# Mutating a nanobody against a PIN domain-containing protein

The target was a PIN domain-containing protein.

Target sequence: MKVELRLPAEAPANEPARPVVVDTNVALDLLIFSDPRTAPLRTLLAQGRLAWIATQVMRDELERVLAYPHIVERMNYYRVSAEQVLAAFDAQARLVEIAPKVAYVCKDADDQKFIDLAAAHRAILLSKDKAVICMRKRLVNLGADVATEVVWAPANEAAASVLA

Starting nanobody, numbered sequentially along the chain: EVQLVESGGGQVETGGSLRLSCQASGSISSIILMAWFRQRPGKEREFVATIDFSDDSTTYGSSVKGRFTISRDNAKSTVYLQMNSLKPEDTAVYYCYADLRGGLSWGQGTQVTVSS

Every structure and every effect on binding described here came from computer prediction, and none was measured.

## Step 1: Glycine 102 to phenylalanine

Mutating glycine 102 to phenylalanine, in the nanobody's CDR3 loop, gave a poorer predicted binder than the starting design. Neither version could be placed on the target with confidence, so there were no dependable contacts to explain the difference. In general, this exchange adds a bulky ring and restricts the shapes a backbone can adopt. The starting design remained the baseline.

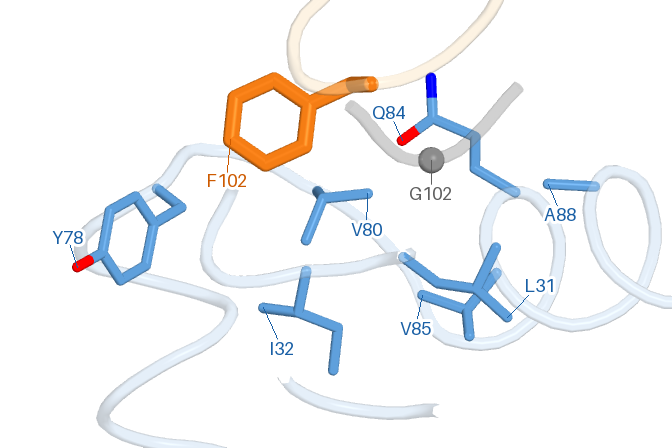
Glycine 102 to phenylalanine near the target's Leu31, Val80 and Gln84, with the old side chain in gray, the new one in orange and target residues in blue. Dashes in these pictures mark polar contacts in a single prediction; the discussion ignores those that don't recur across predictions.

## Step 2: Leucine 104 to histidine

Predicted affinity fell when leucine 104, also in CDR3, was changed to histidine. A branched, hydrophobic side chain had given way to a flat, more polar ring. The binding position was uncertain both before and after, so the loss could not be traced to any target residue. Leu104 was kept.

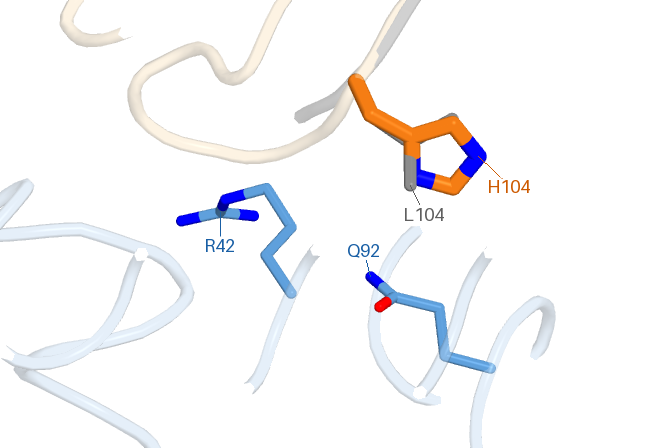
Leucine 104 to histidine with the target's Arg42 and Gln92, the old binder laid onto the new pose.

## Step 3: Arginine 101 to tryptophan

The CDR3 mutation of arginine 101 to tryptophan was predicted to be damaging. It replaced a flexible, positively charged side chain with a rigid, neutral ring system. Once again neither design settled into a reliable pose, which left the structural cause open. The baseline did not change.

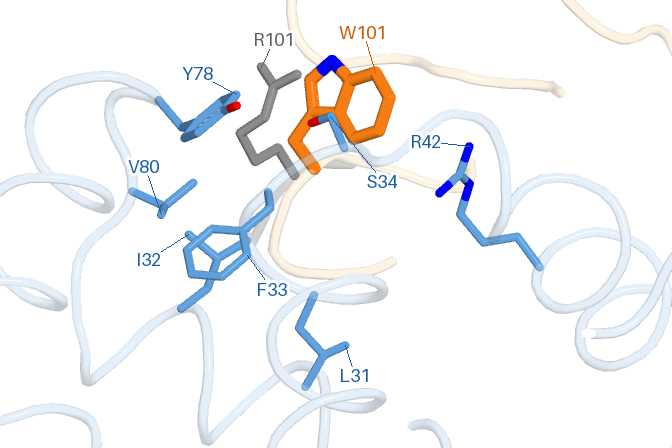
Arginine 101 to tryptophan near the target's Ile32, Ser34, Tyr78 and Val80.

## Step 4: Aspartate 52 to leucine

Changing aspartate 52 to leucine in CDR2 produced a better predicted binder. With Asp52 the nanobody had lacked a well-defined position on the target. With Leu52 it had one, and the new side chain rested against Ala39 in a target helix.

An alanine side chain offers only a methyl group, which can pack with leucine but cannot make up for the water that a carboxylate loses on burial. A nonpolar residue therefore probably suited this surface better. The Leu52 design became the baseline.

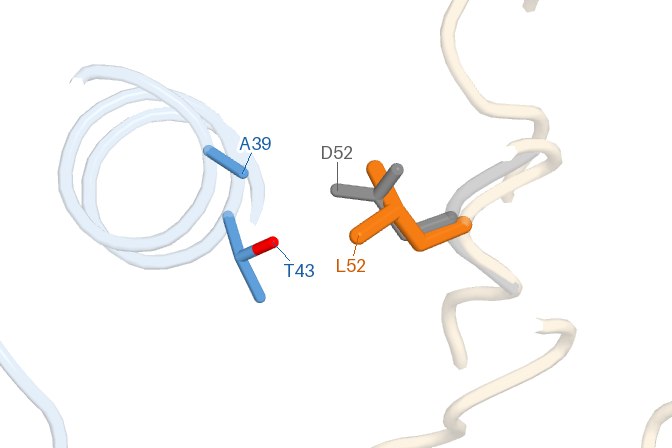
Aspartate 52 to leucine beside the target's Ala39 and Thr43.

## Step 5: Glycine 102 to arginine

Predicted affinity fell sharply with the mutation of glycine 102 to arginine. In the baseline, this CDR3 glycine formed a backbone-to-backbone hydrogen bond with the target's Leu31. The arginine variant could no longer be positioned reliably.

Such a bond requires the two main chains to approach closely, which is easiest with no side chain in the way. Arginine may have crowded the site or altered the loop's shape, as phenylalanine may have done in step 1. Gly102 stayed.

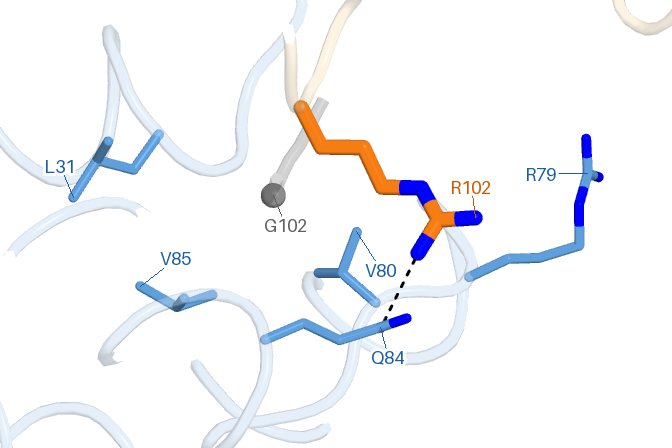
Glycine 102 to arginine near the target's Leu31, Val80 and Gln84.

## Step 6: Isoleucine 32 to phenylalanine

In CDR1, isoleucine 32 to phenylalanine was predicted to be advantageous. The nanobody's Ile32 had packed against the target's Arg42. Phe32 kept that contact and also reached Ser34 in a target loop, while the nanobody's Arg101 lost its hydrogen bond to that serine.

A flat aromatic ring can lie along an arginine side chain, and this fit may have been worth more than the lost bond. Phe32 joined Leu52 in the baseline.

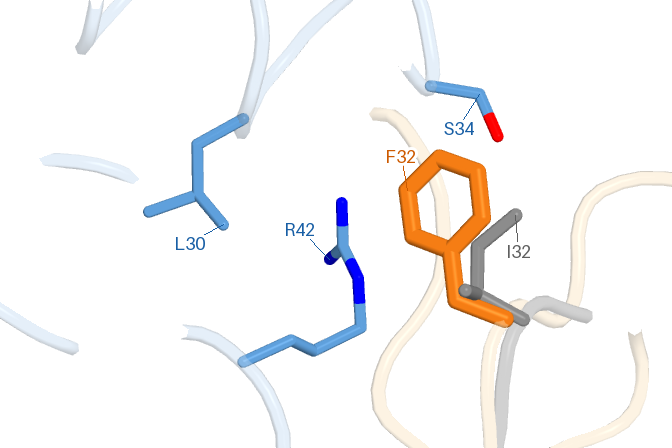
Isoleucine 32 to phenylalanine with the target's Leu30, Ser34 and Arg42.

## Step 7: Aspartate 99 to serine

Mutating aspartate 99 to serine in CDR3 left predicted affinity essentially unchanged. Asp99 had packed against the target's Arg42 and formed a salt bridge with it, whereas the shorter, neutral Ser99 only grazed the arginine.

The salt bridge evidently added little overall, perhaps because the attraction between the charges was offset by the cost of taking them out of water. Since serine brought no gain, the baseline retained Asp99.

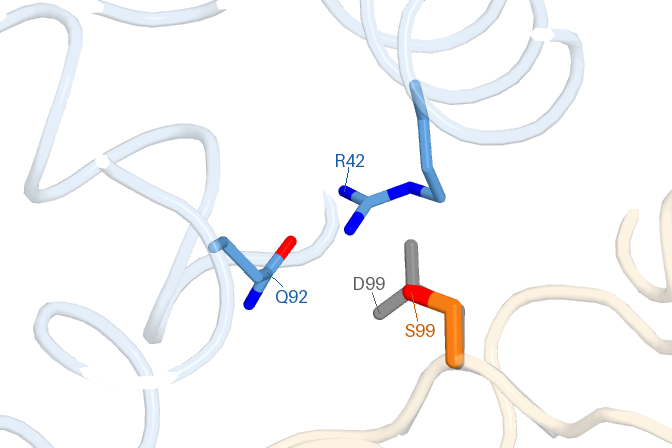
Aspartate 99 to serine with the target's Arg42 and Gln92.

## Step 8: Leucine 104 to phenylalanine

The design with leucine 104 changed to phenylalanine was a much poorer predicted binder. In the baseline, this CDR3 leucine lay against Ala91 and Gln92 on a target helix. With phenylalanine, the pose became uncertain.

Both side chains are hydrophobic, so size or shape was the likelier problem. Together with the histidine of step 2, this suggested that a rigid ring fitted here less well than a branched aliphatic chain. The mutation was discarded.

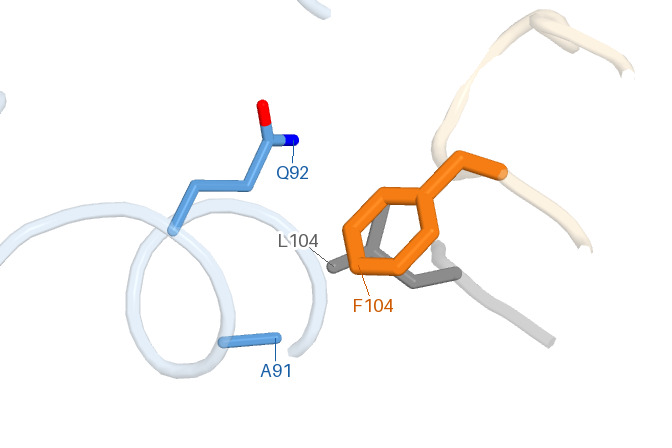
Leucine 104 to phenylalanine near the target's Ala91 and Gln92.

## Step 9: Arginine 101 to methionine

Arginine 101 to methionine was predicted to be severely damaging. From CDR3, Arg101 had hydrogen-bonded to the backbone of the target's Ile32 and packed against the target's Ile32, Tyr78 and Val80. The methionine variant had no dependable placement.

Methionine is long and flexible enough to imitate arginine's nonpolar stem, but it lacks the charged tip that donates hydrogen bonds. Tryptophan, tried in step 3, has a donor but holds it on a bulky, rigid ring. The site thus appeared to need both reach and a well-placed polar end. Arg101 was retained.

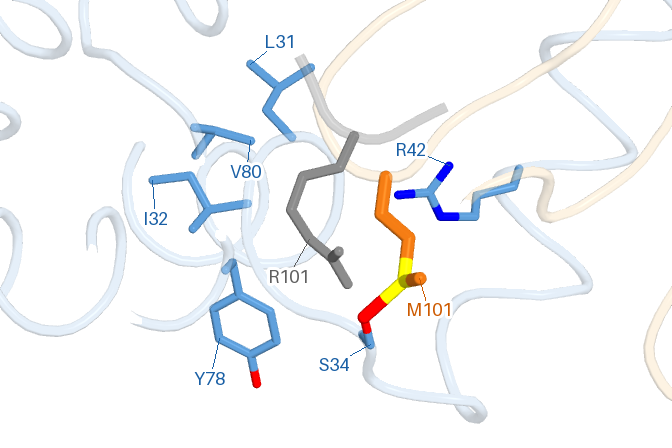
Arginine 101 to methionine near the target's Ile32, Tyr78 and Val80.

## Step 10: Leucine 100 to phenylalanine

Predicted affinity rose greatly when leucine 100 in CDR3 was mutated to phenylalanine. Neither side chain made a consistent contact with the target, so direct interactions did not explain the gain.

One possibility was that the ring packed within the nanobody and steadied the loop carrying Asp99, Arg101 and Leu104, although this remained conjecture. Phe100 was carried forward with Phe32 and Leu52 as the new baseline.

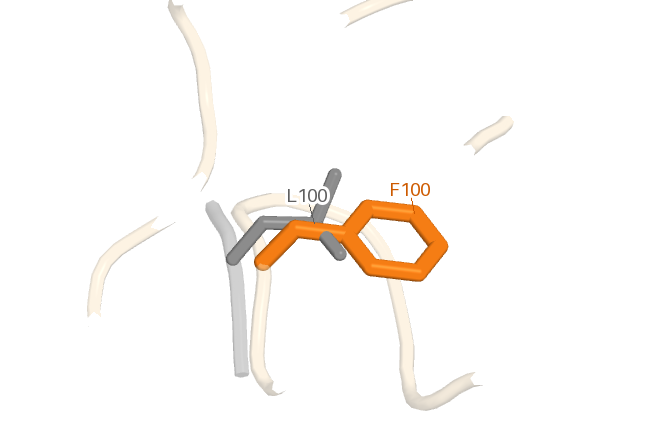
Leucine 100 to phenylalanine, with no target residue close enough to be drawn.

## Step 11: Glycine 102 to leucine

Changing glycine 102 to leucine made the nanobody a far poorer predicted binder. In the current baseline, the CDR3 glycine only brushed the target's Gln84, Ala87 and Ala88. Leu102 packed against the target's Val80 and Gln84, but the nanobody shifted.

In the new pose, its Phe32 gained contacts with the target's Pro36 and Ala39, and its Phe37 met the target's Gln47. Meanwhile its Leu33 came away from the target's Arg42 and Ala46, and its Thr59 from the target's Thr43. Making room for leucine seemed to have forced a less favorable arrangement. Aromatic, charged and aliphatic replacements had all fared worse than glycine, which stayed in the baseline.

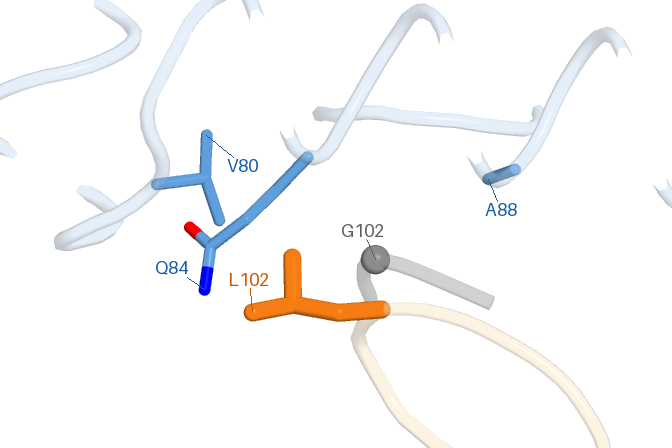
Glycine 102 to leucine with the target's Val80, Gln84 and Ala88.

## Step 12: Phenylalanine 32 to tyrosine

Predicted affinity fell on mutating phenylalanine 32 to tyrosine in CDR1. Tyr32 still packed against the target's Ser34 and Arg42, and it added a hydrogen bond to Ser34. Elsewhere, the nanobody's Arg101 also bonded to that serine and its Leu52 packed against the target's Ala39, but its Thr59 lost contact with the target's Thr43.

The extra hydrogen bonds brought no net benefit. The hydroxyl may have been costly to bury, or may have nudged the interface out of its preferred fit. The baseline kept Phe32.

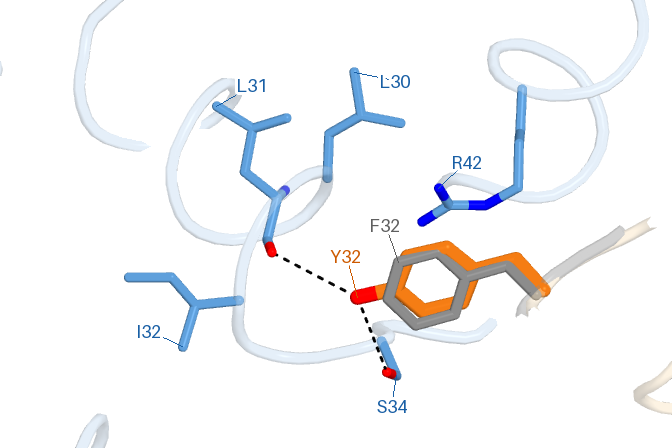
Phenylalanine 32 to tyrosine with the target's Leu30, Ser34 and Arg42.

## Step 13: Glycine 103 to tyrosine

The mutation of glycine 103 to tyrosine was predicted to be highly damaging. This CDR3 glycine had made only glancing contact with the target's Ala88, and with tyrosine the nanobody lost its well-defined pose.

A light contact did not necessarily mean there was space to fill. The ring may have collided with the target helix, or the loop may have needed glycine's flexibility. Gly103 was kept.

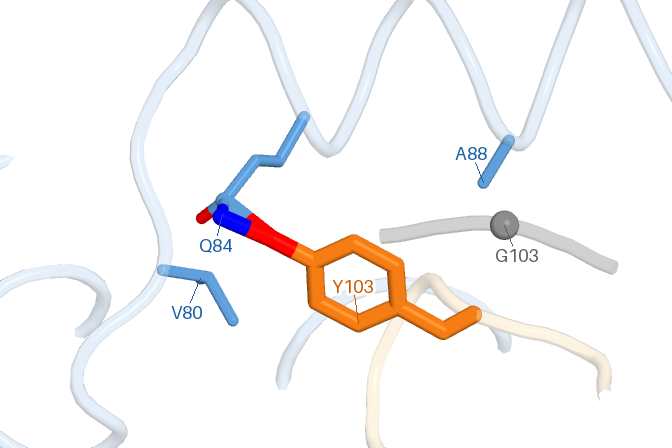
Glycine 103 to tyrosine near the target's Val80, Gln84 and Ala88.

## Step 14: Leucine 104 to alanine

Shortening leucine 104 to alanine gave a poorer predicted binder. Where the CDR3 leucine had covered the target's Ala91 and Gln92, alanine just skimmed Ala91. The nanobody's Thr59 also lost its packing against the target's Thr43.

A methyl group was probably too small to fill the site. Since histidine and phenylalanine had also lowered predicted affinity, leucine seemed to offer the most suitable size and shape of those tried, and it remained in place.

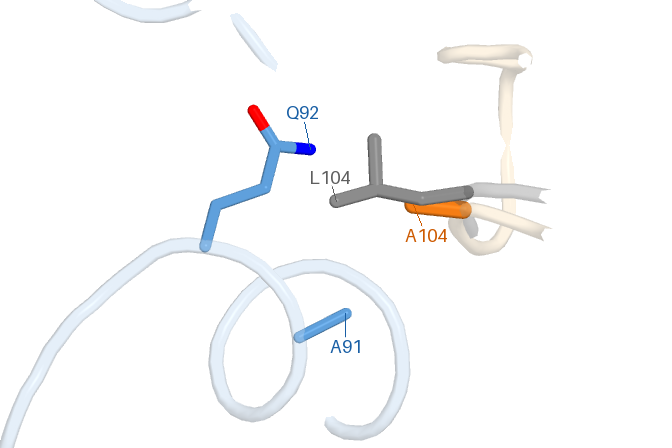
Leucine 104 to alanine beside the target's Ala91 and Gln92.

## Step 15: Phenylalanine 32 to isoleucine

Reverting phenylalanine 32 to isoleucine caused a large fall in predicted affinity. In this background, either CDR1 residue packed against the target's Ser34 and Arg42. With isoleucine, the nanobody even gained packing between its Leu52 and the target's Ala39, and a hydrogen bond from its Arg101 to the target's Ser34.

The contacts alone therefore did not account for the loss. Read alongside steps 6 and 12, the result suggested that an aromatic face suited this site, preferably without a hydroxyl. The baseline was unchanged.

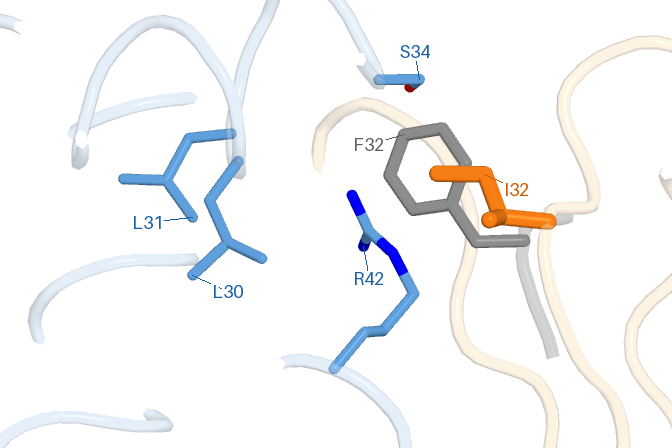
Phenylalanine 32 to isoleucine with the target's Leu30, Ser34 and Arg42.

## Step 16: Leucine 52 to valine

Leucine 52 to valine in CDR2 was predicted to be damaging. In the baseline, Leu52 lightly touched the target's Ala39, Arg42 and Thr43. The shorter valine still brushed Ala39 and Thr43 but no longer reached Arg42.

Given the earlier gain over aspartate, the position seemed to favor a nonpolar side chain with leucine's reach, even though its contacts were light. Leu52 was retained.

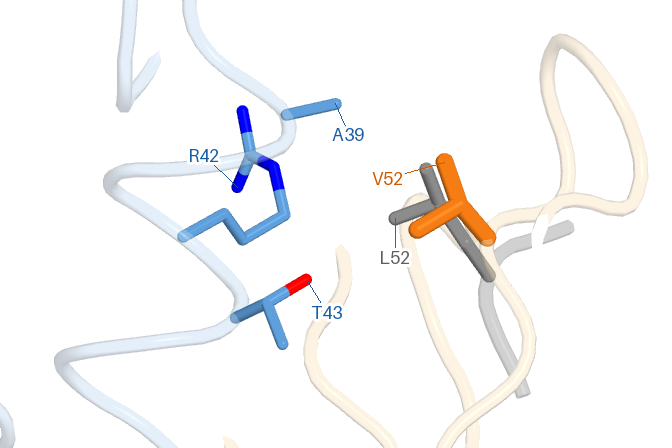
Leucine 52 to valine with the target's Ala39, Arg42 and Thr43.

## The best design and what the target favored

The best design overall was the baseline established in step 10. It combined aspartate 52 to leucine, isoleucine 32 to phenylalanine and leucine 100 to phenylalanine. It was a far better predicted binder than the starting nanobody, and its interface was modelled with confidence.

Final sequence: EVQLVESGGGQVETGGSLRLSCQASGSISSIFLMAWFRQRPGKEREFVATILFSDDSTTYGSSVKGRFTISRDNAKSTVYLQMNSLKPEDTAVYYCYADFRGGLSWGQGTQVTVSS

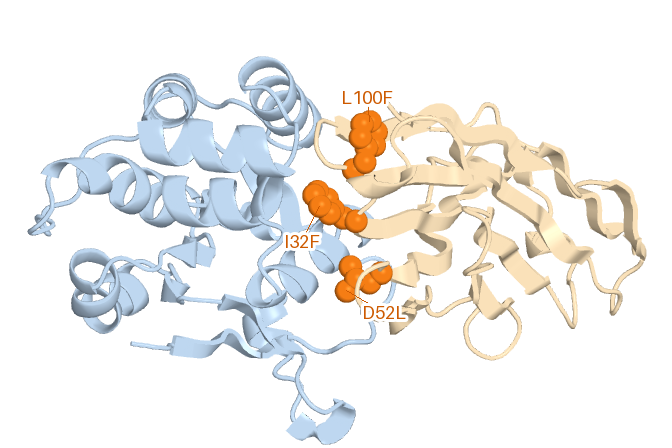
The whole final complex, with the target in pale blue, the binder in pale orange and the side chains that differ from the start as orange spheres.

On the target helix bearing Arg42, the predictions favored mostly nonpolar packing. The nanobody's Phe32 lay against the target's Ser34 and Arg42, and its Leu33 against Arg42 and Ala46, with its Leu52 close by. Its Asp99 formed a salt bridge with Arg42, although serine was tolerated there.

Other nanobody contacts were never tested by mutation. Thr59 packed against the target's Thr43 and hydrogen-bonded to the target's Gln47, which also met the framework residue Phe47. Lys65, also in the framework, formed a salt bridge with the target's Glu10.

In CDR3, the predictions favored arginine at 101, bonding to the backbone of the target's Ile32 and packing against the target's Tyr78 and Val80. They also favored glycines at 102 and 103, leucine at 104 against the target's Ala91 and Gln92, and phenylalanine at 100 despite its lack of steady target contact.

The changes they argued against were bulk at either glycine, loss of the arginine at 101, a ring or a very small side chain at 104, aspartate or valine at 52, and tyrosine or isoleucine at 32. Predicted binding to this target appeared to depend more on well-fitted side chains and an uncrowded CDR3 than on additional hydrogen bonds.